Nanobody variants against 2-succinyl-6-hydroxy-2,4-cyclohexadiene-1-carboxylate synthase

Target sequence: MTAPLSVSHHPGAGRPVVFLHGLASRGRLDWPESEWEAVLGGRPRVVIDLPAHGDSIALGTATTSAVIDAIAASIRAAVGEQEVDLVGYSLGARLAWDVACRPDLAVRRLVLGGLSAGEPFSFVDLPAARASLADGSAPDDPLTGTILGMVSMPGNRPADLLDLIEGLAAEPFVADRSGPSVPVLLIGGVDDGMAAGIDDLAALLADARTRRVPGDHLAALHAPEFRTAVWEFLAD

Starting nanobody (VHH): QLQLVESGGGLVQAGGSMRLSCAASRNIHKFAIGWHRQAPGKQRELVAKIFWDFIDYADSVKGRFTISRDNTKNTVYLQMNSLKVEDTAVYYCAAAKSRKGWDYWGQGTQVTVSS

Predicted complex (target, then binder):
């Protein structure tokens, strides 16, 4: 059995809400208590640090399936067999798509923020990024340079995060009609080019709708309109 | 299968401007799109690439060429300003699913810059 990830469990009443953050972030940065405690009507919040992020252990180059197994195990450890609502942003949304398909979890509703149809990890020049960590050289590729900057931010473990990216790239995101069957809300910032395709993603799903909120990829997550959309969708 | 069709090429005076378009047969959200060119007797070279908001240019065109995309029209553009005779080439639009290579190619459009 895979060891559980680090979870911040904020107690409350009613159906828990599980949160998955984006690449090179962590639970308390993407889902800060100051923004989320009041929004969900006092429901319990289960805020997970993804592998190699925050207080969670690294899984090396383990593939996406192993990452999903670790997330599922951590949810079950936190809430047992309780039905949950699931919210993911960016990388967390991509992972939440697969987590919501797990037969060993009871997901009621799914929110996918900042989700891209593209697979960015297959475009990262991992040899160049690892060389840069060793010798300070700069990658020529702008995506790789941006990823390297993100994984190198204070508090991150850059080598562990590059290993995670390698594992994710080995099992890339496949958005097709076999995705989640539960009600889904896809949210994208109006200025977020990564989320430009959320209407096409919604069309693959049995019960989905989309919402646009102000901001680019980073700002949209913290917009009050994002929280309002989540609150409205996750209400009874 | 993705199909790419270039348009907008032709003859232009040195110092002039031209805009190329690459129309895709379906949405291009998951692809990197690149403009390549091949001058007579030369190897094909990447001129500009766009993936999401990430843009990269060959040194020879920085400051003169601008790549952009319109996701509502599934179209990528190459705005070419301050054109030089050495920009004369067949320009190709291509799409990649990963950094491993370019998976889909258009037919090419000729750009001829006269002195």
């Amino acid at each position: 059995m895979t060891a559980p990830l680090s979870v911040s469990h904020h107690p409350g009443a009613g159906r828990p809400v599980v949160f998955l953050h984006g690449l090179a972030s962590r639970g308390r940065l993407d889902w800060p208590e100051s923004e989320w405690e009041a929004v969900l009507g006092g429901r319990p919040r289960v805020v997970i640090d993804l592998p190699a992020h925050g207080d969670s252990i690294a899984l090396g180059t383990a593939t996406t399936s192993a990452v999903i197994d670790a997330i599922a195990a951590s949810i079950r450890a936190a809430v047992g067999e309780q039905e949950v609502d699931l919210v993911g942003y960016s990388l967390g949304a991509r992972l939440a798509w697969d987590v919501a398909c797990r037969p060993d979890l009871a997901v009621r509703r799914l929110v996918l923020g900042g989700l891209s149809a593209g697979e960015p990890f297959s475009f990262v020049d991992l040899p160049a990024a690892r060389a840069s960590l060793a010798d300070g050289s700069a990658p020529d590729d702008p995506l790789t340079g941006t990823i390297l900057g993100m994984v190198s931010m204070p508090g991150n473990r850059p080598a562990d995060l590059l290993d995670l990216i390698e594992g994710l790239a080995a099992e890339p995101f496949v958005a097709d009609r076999s995705g989640p069957s539960v009600p889904v809300l896809l949210i994208g910032g109006v200025d977020d080019g990564m989320a430009a395709g959320i209407d096409d993603l919604a069309a693959l799903l049995a019960d989905a709708r989309t919402r646009r909120v102000p901001g680019d990829h980073l700002a949209a997550l913290h917009a009050p309109e994002f929280r309002t959309a989540v609150w409205e969708f996750l209400a009874d | 299968q993705l199909q790419l069709v270039e348009s907008g090429g032709g003859l232009v005076q040195a110092g002039g401007s031209m805009r190329l378009s690459c129309a895709a047969s379906r949405n291009i959200h998951k692809f990197a799109i690149g403009w390549h060119r091949q001058a007579p007797g030369k190897q094909r070279e990447l001129v500009a690439k766009i993936f999401w908001d990430f843009i990269d240019y060959a040194d020879s065109v920085k400051g003169r060429f601008t790549i952009s995309r319109d996701n509502t029209k599934n179209t990528v553009y190459l705005q070419m300003n301050s054109l030089k005779v050495e920009d004369t080439a067949v320009y190709y639009c291509a799409a990649a699913k990963s950094r491993k290579g370019w998976d889909y190619w258009g037919q090419g459009t000729q750009v001829t810059v006269s002195s």

The site on this synthase is a patch of loops and helices. In the starting design, the binder's CDR2 sets Phe51, Trp52 and Phe54 against a largely nonpolar surface that includes target Pro120, Phe123, Pro142, Leu143 and Met194. Binder Lys49 and Arg99 form salt bridges with target Asp141 and Asp125, respectively, while CDR1 hydrogen-bonds to target Asp200.

Every structure and binding outcome here is computed rather than measured. Numbering is sequential along each chain and follows no antibody scheme. All mutations are in the binder, and each design is built on the best one so far, called the incumbent.

With Phe51Asp and Asp56Ile, the binder is predicted to bind about as before, so the incumbent stays. In CDR2, Asp51 gives up the ring's contacts with target Pro120, Phe123 and Leu143 and puts a negative charge near target Asp141. Ile56 rests against target Pro142, as the aspartate does. The contacts do not explain why this costs so little.

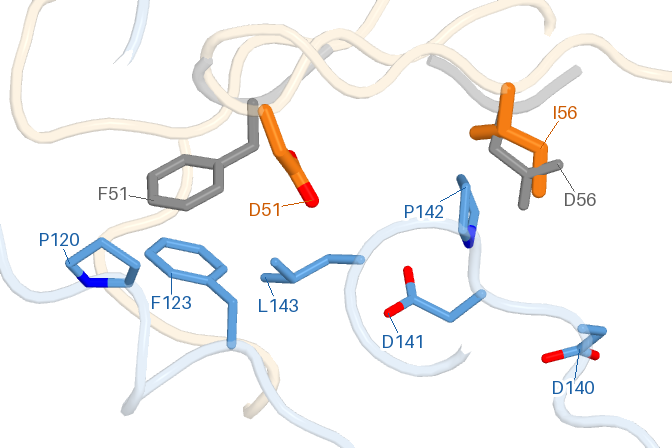
Phe51Asp and Asp56Ile near target Pro120, Phe123, Asp141 and Pro142, with old side chains gray, new ones orange and target residues blue. Each close-up shows one of several predicted models, with close polar atoms joined by dashes; some don't hold up in repeat predictions, and the text doesn't count them.

Following Lys30Glu and Ile55Leu, the binder is expected to bind more tightly, and this design becomes the incumbent. In CDR1, Glu30 settles against target Ala117, which the lysine only grazes, while position 55 in CDR2 stays at the fringe of target Pro142. Binder Trp52 loses its hydrogen bond to target Ser116. The closer fit at Ala117 may help, but neither mutation is tested alone.

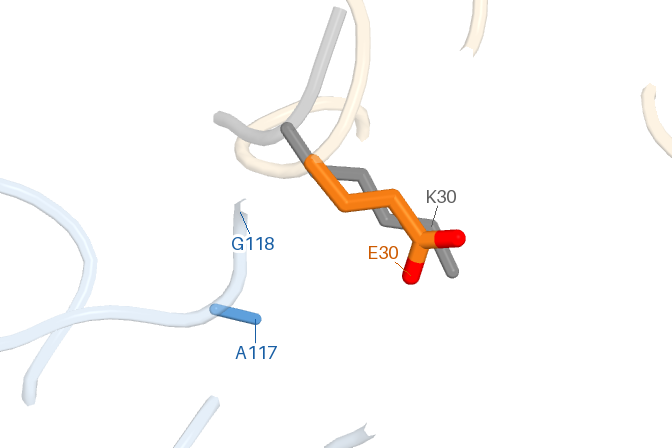
Lys30Glu beside target Ala117 and Gly118.

When Asn27Thr is introduced, predicted binding is essentially unchanged, and Asn27 is retained. Both small polar side chains lie against target Asp200, so either seems adequate at this CDR1 position.

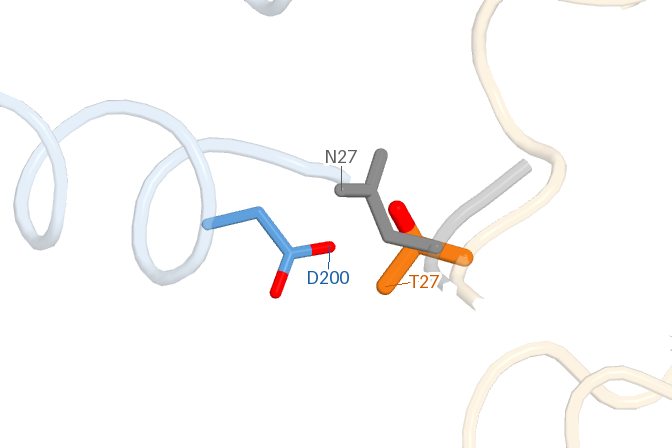
Asn27Thr beside target Asp200.

Of the incumbent and the design with Ser98Trp and Arg99Ser, the better predicted binder is by far the incumbent. In its CDR3, Ser98 touches target Ser122, while Arg99 makes a backbone hydrogen bond to Ser122, lies along Phe123 and Val124 and pairs with Asp125. The variant cannot be placed reliably, so crowding at 98 and loss of the salt bridge are only possible causes.

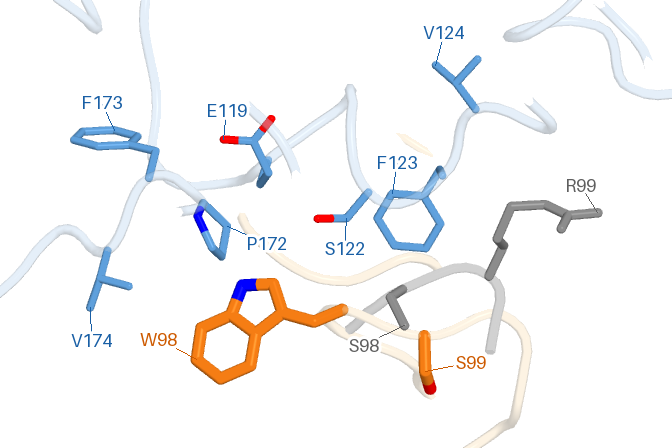
Ser98Trp and Arg99Ser, overlaid on the incumbent's pose, near target Ser122, Phe123 and Val124.

With Glu30Tyr and Leu55Thr, the binder is predicted to bind much less avidly. Tyr30 keeps the contact with target Ala117 and adds a hydrogen bond to the backbone of target Ala175, and Thr55 remains peripheral. Binder Trp52 even regains its bond to target Ser116. These contacts leave the large decline unexplained.

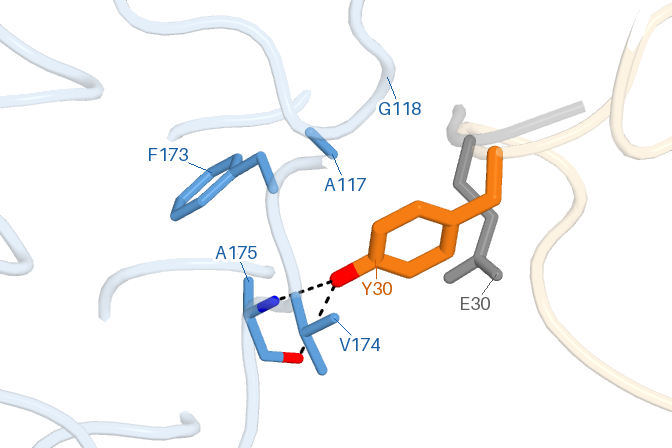
Glu30Tyr near target Ala117, Gly118 and Ala175.

Following Asp56Ile and Ser98Val, the binder is expected to bind less tightly. The new side chains still meet target Pro142 and Ser122, respectively, but binder Lys49 loses its salt bridge to target Asp141, and binder Asp53 its hydrogen bond to the backbone of target Gly193. These indirect losses may outweigh any relief from removing an acid near Asp141.

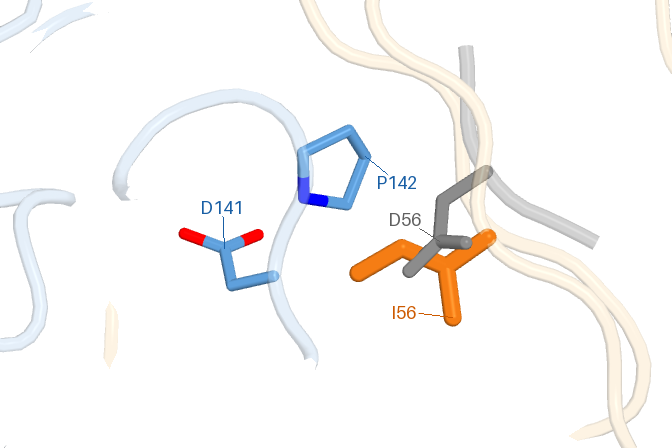
Asp56Ile beside target Asp141 and Pro142.

When Phe51Ile and Ala96Pro are introduced, predicted binding is greatly weakened, and no dependable model of the complex emerges. In the incumbent, Phe51 covers target Pro120 and Phe123, and Ala96 in CDR3 just reaches Phe123. Isoleucine lacks the flat ring and proline may distort the loop, but their effects cannot be separated.

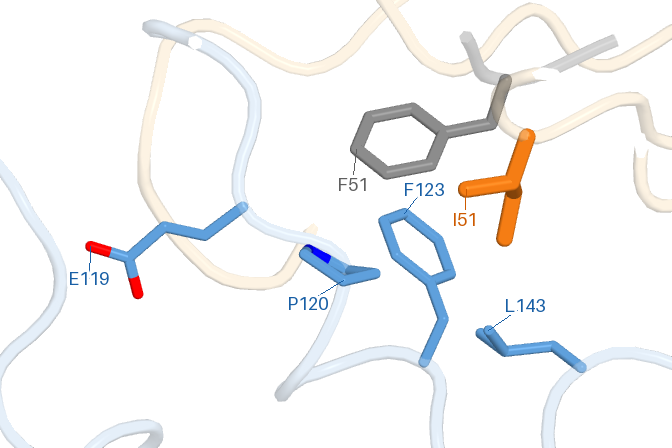
Phe51Ile near target Pro120, Phe123 and Leu143.

Between the incumbent and the design with Lys49Arg and Trp52Ile, the prediction favors the variant, which becomes the incumbent. Arg49 preserves the salt bridge to target Asp141. The smaller Ile52 keeps target Met194 and trades Gly118 and Pro120 for Gly193, while binder His29 gains a hydrogen bond to target Asp200. The two CDR2 mutations together may let the binder seat better.

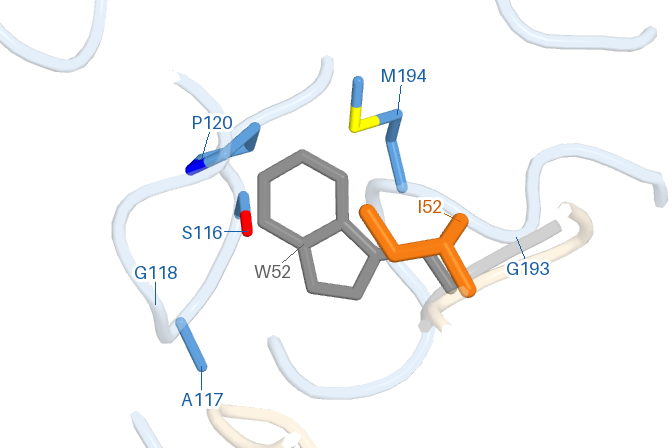
Trp52Ile among target Gly118, Pro120, Gly193 and Met194.

With His29Val and Ser98Leu, the binder is predicted to bind far less avidly, and its position on the target becomes uncertain. The incumbent's His29 lies on target Ala196 and Gly197 as well as bonding to Asp200. A valine side chain cannot make that bond, and leucine may be too large beside target Ser122. Either could be responsible.

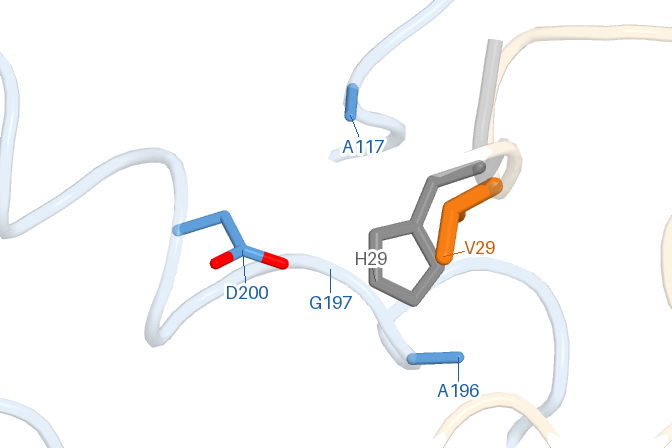
His29Val, overlaid on the incumbent's pose, near target Ala196, Gly197 and Asp200.

Following Arg49Leu and Asp56Asn, the binder is expected to hold the target less tightly. Leu49 loses the salt bridge to target Asp141 and finds no lasting contact in its place. Asn56 keeps target Pro142 and removes a like charge near Asp141, which apparently does not make up for the missing ion pair.

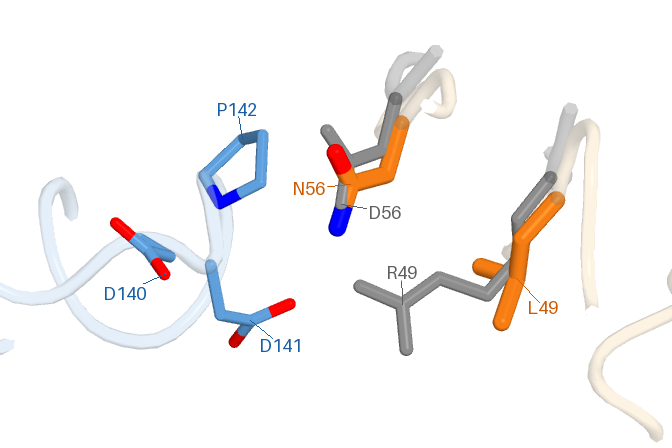
Arg49Leu and Asp56Asn near target Asp140, Asp141 and Pro142.

When Phe54Ile and Leu55Phe are introduced, modelled binding is weakened. Phe54 spans target Pro142, Leu143 and Thr146, whereas the shorter isoleucine misses Thr146. Phe55 only brushes Pro142, so a ring at the neighboring position seems to be no substitute.

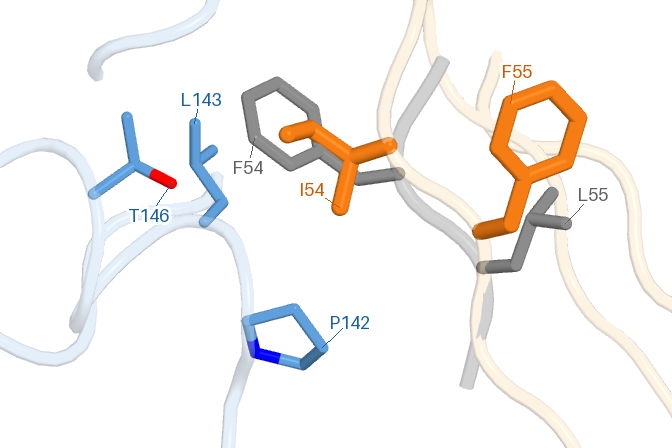
Phe54Ile and Leu55Phe near target Pro142, Leu143 and Thr146.

Of the incumbent and the Tyr-bearing design made by Phe51Tyr, the better predicted binder is the variant, which takes over as incumbent. Tyrosine meets the same target residues, Pro120, Phe123 and Leu143. The gain belongs to this single mutation, though no new contact accounts for it. The hydroxyl may suit the polar surroundings while the ring preserves the packing.

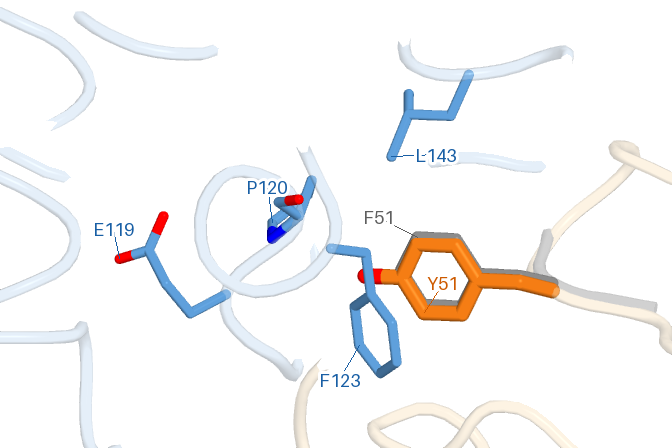
Phe51Tyr among target Glu119, Pro120, Phe123 and Leu143.

With Tyr51Phe and Arg99Asn, the binder is predicted to bind much less avidly. Phe51 keeps the ring's contacts but undoes the previous gain. Asn99 retains the backbone bond to target Ser122 and adds a hydrogen bond to the backbone of target Val124, yet loses the salt bridge to target Asp125, which probably deepens the decline.

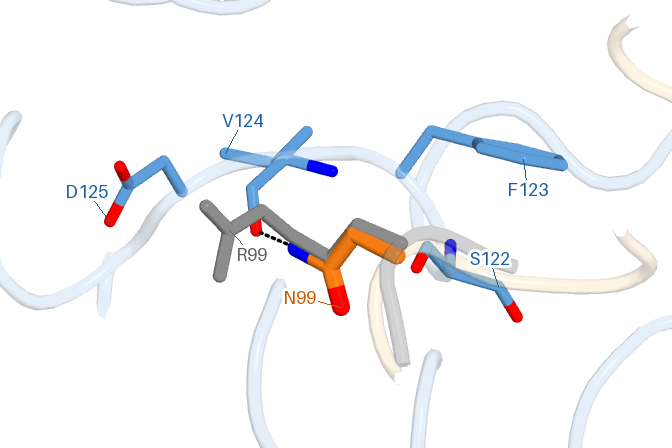
Arg99Asn beside target Ser122, Phe123, Val124 and Asp125.

Following Phe54Thr and Ala96Tyr, the binder is expected to bind far less tightly, with no clear placement on the target. Threonine offers less nonpolar surface to target Pro142, Leu143 and Thr146, and tyrosine may not fit where alanine skims target Phe123. Both explanations are tentative.

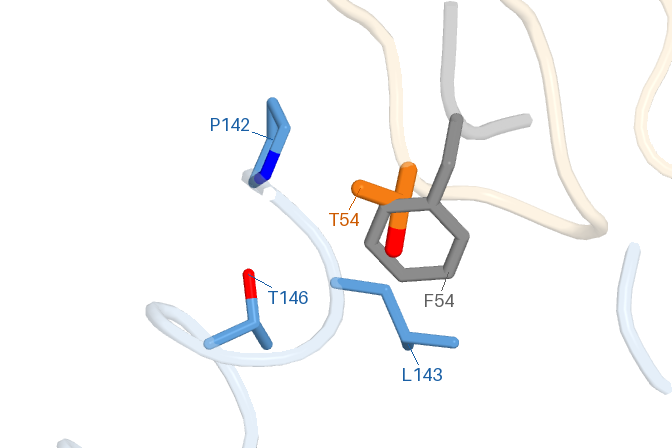
Phe54Thr near target Pro142, Leu143 and Thr146.

When Ala96Val and Arg99Tyr are introduced, computed binding is sharply weakened. Val96 remains marginal to target Phe123. Tyr99 keeps the backbone bond to target Ser122 and touches Phe123 and Asp125, but has no charge to pair with the aspartate. That loss may contribute, along with lost contacts at binder Asn27, His29 and Ser98.

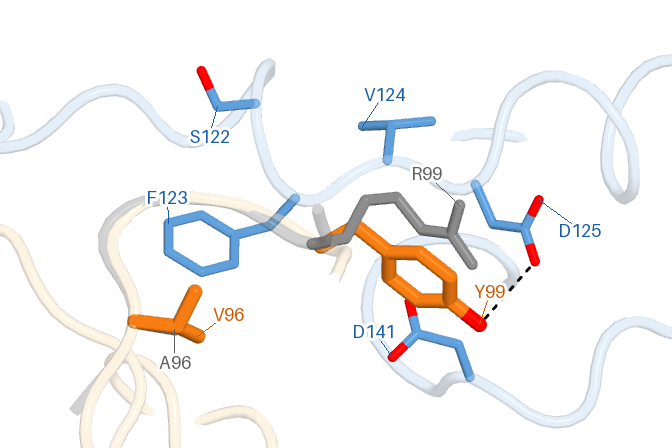
Ala96Val and Arg99Tyr near target Ser122, Phe123 and Asp125.

Between the incumbent and the design with Tyr51Leu and Arg99Ile, the prediction favors the incumbent. Leu51 holds target Phe123 but lets go of Pro120 and Leu143. Ile99 keeps the backbone bond to target Ser122 without the salt bridge to Asp125. Reduced packing and lost charge plausibly both matter.

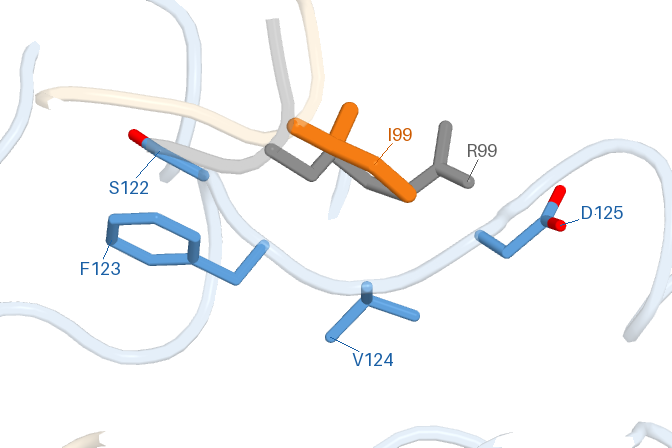
Arg99Ile beside target Ser122, Phe123 and Asp125.

With Ala32Ile and Ser98Phe, the binder is predicted to bind far less avidly. In the incumbent, Ala32 in CDR1 sits against target Phe123, and Ser98 against target Ser122. Larger side chains may crowd these close approaches, although the variant's structure is too uncertain to confirm it.

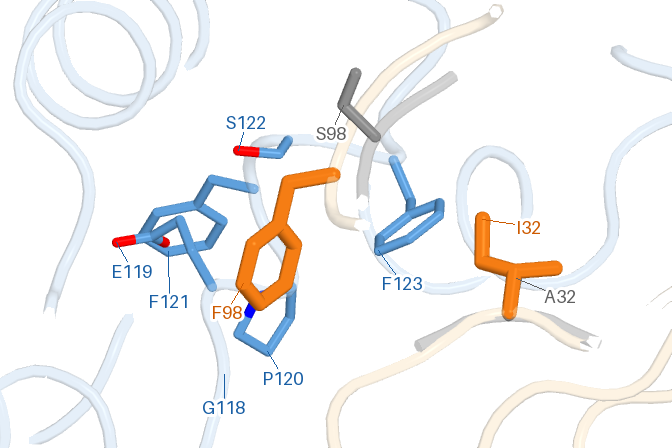
Ala32Ile and Ser98Phe, overlaid on the incumbent's pose, near target Pro120, Ser122 and Phe123.

The best design overall carries Lys30Glu, Lys49Arg, Phe51Tyr, Trp52Ile and Ile55Leu, and is predicted to bind far better than the starting nanobody.

Final sequence: QLQLVESGGGLVQAGGSMRLSCAASRNIHEFAIGWHRQAPGKQRELVARIYIDFLDYADSVKGRFTISRDNTKNTVYLQMNSLKVEDTAVYYCAAAKSRKGWDYWGQGTQVTVSS

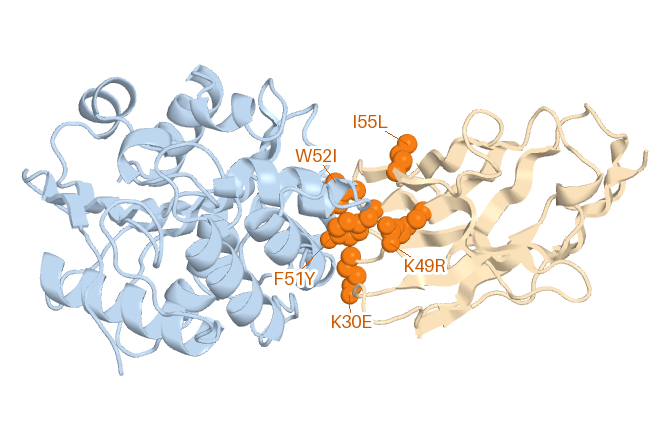
The final complex, with the target pale blue, the binder pale orange and side chains that differ from the start as orange spheres.

For this target, the predictions favor nonpolar packing from CDR2, supported by partners for the site's aspartates. The preferred binder has tyrosine at 51 over target Pro120, Phe123 and Leu143, and phenylalanine at 54 reaching target Thr146. Isoleucine at 52, against target Met194, does well in combination with Arg49. Positive side chains at binder 49 and 99 pair with target Asp141 and Asp125, and binder His29 hydrogen-bonds to target Asp200. Binder position 27 accepts asparagine or threonine, and Glu30 with Leu55 is the best pairing tried at those positions.

The predictions disfavor designs that remove either positive charge, replace His29, shrink Phe54, or enlarge the binder's small residues at 32, 96 and 98. All of these cautions come from paired mutations, so they are best supported at 98 and 99, where several different replacements accompany weaker predicted binding.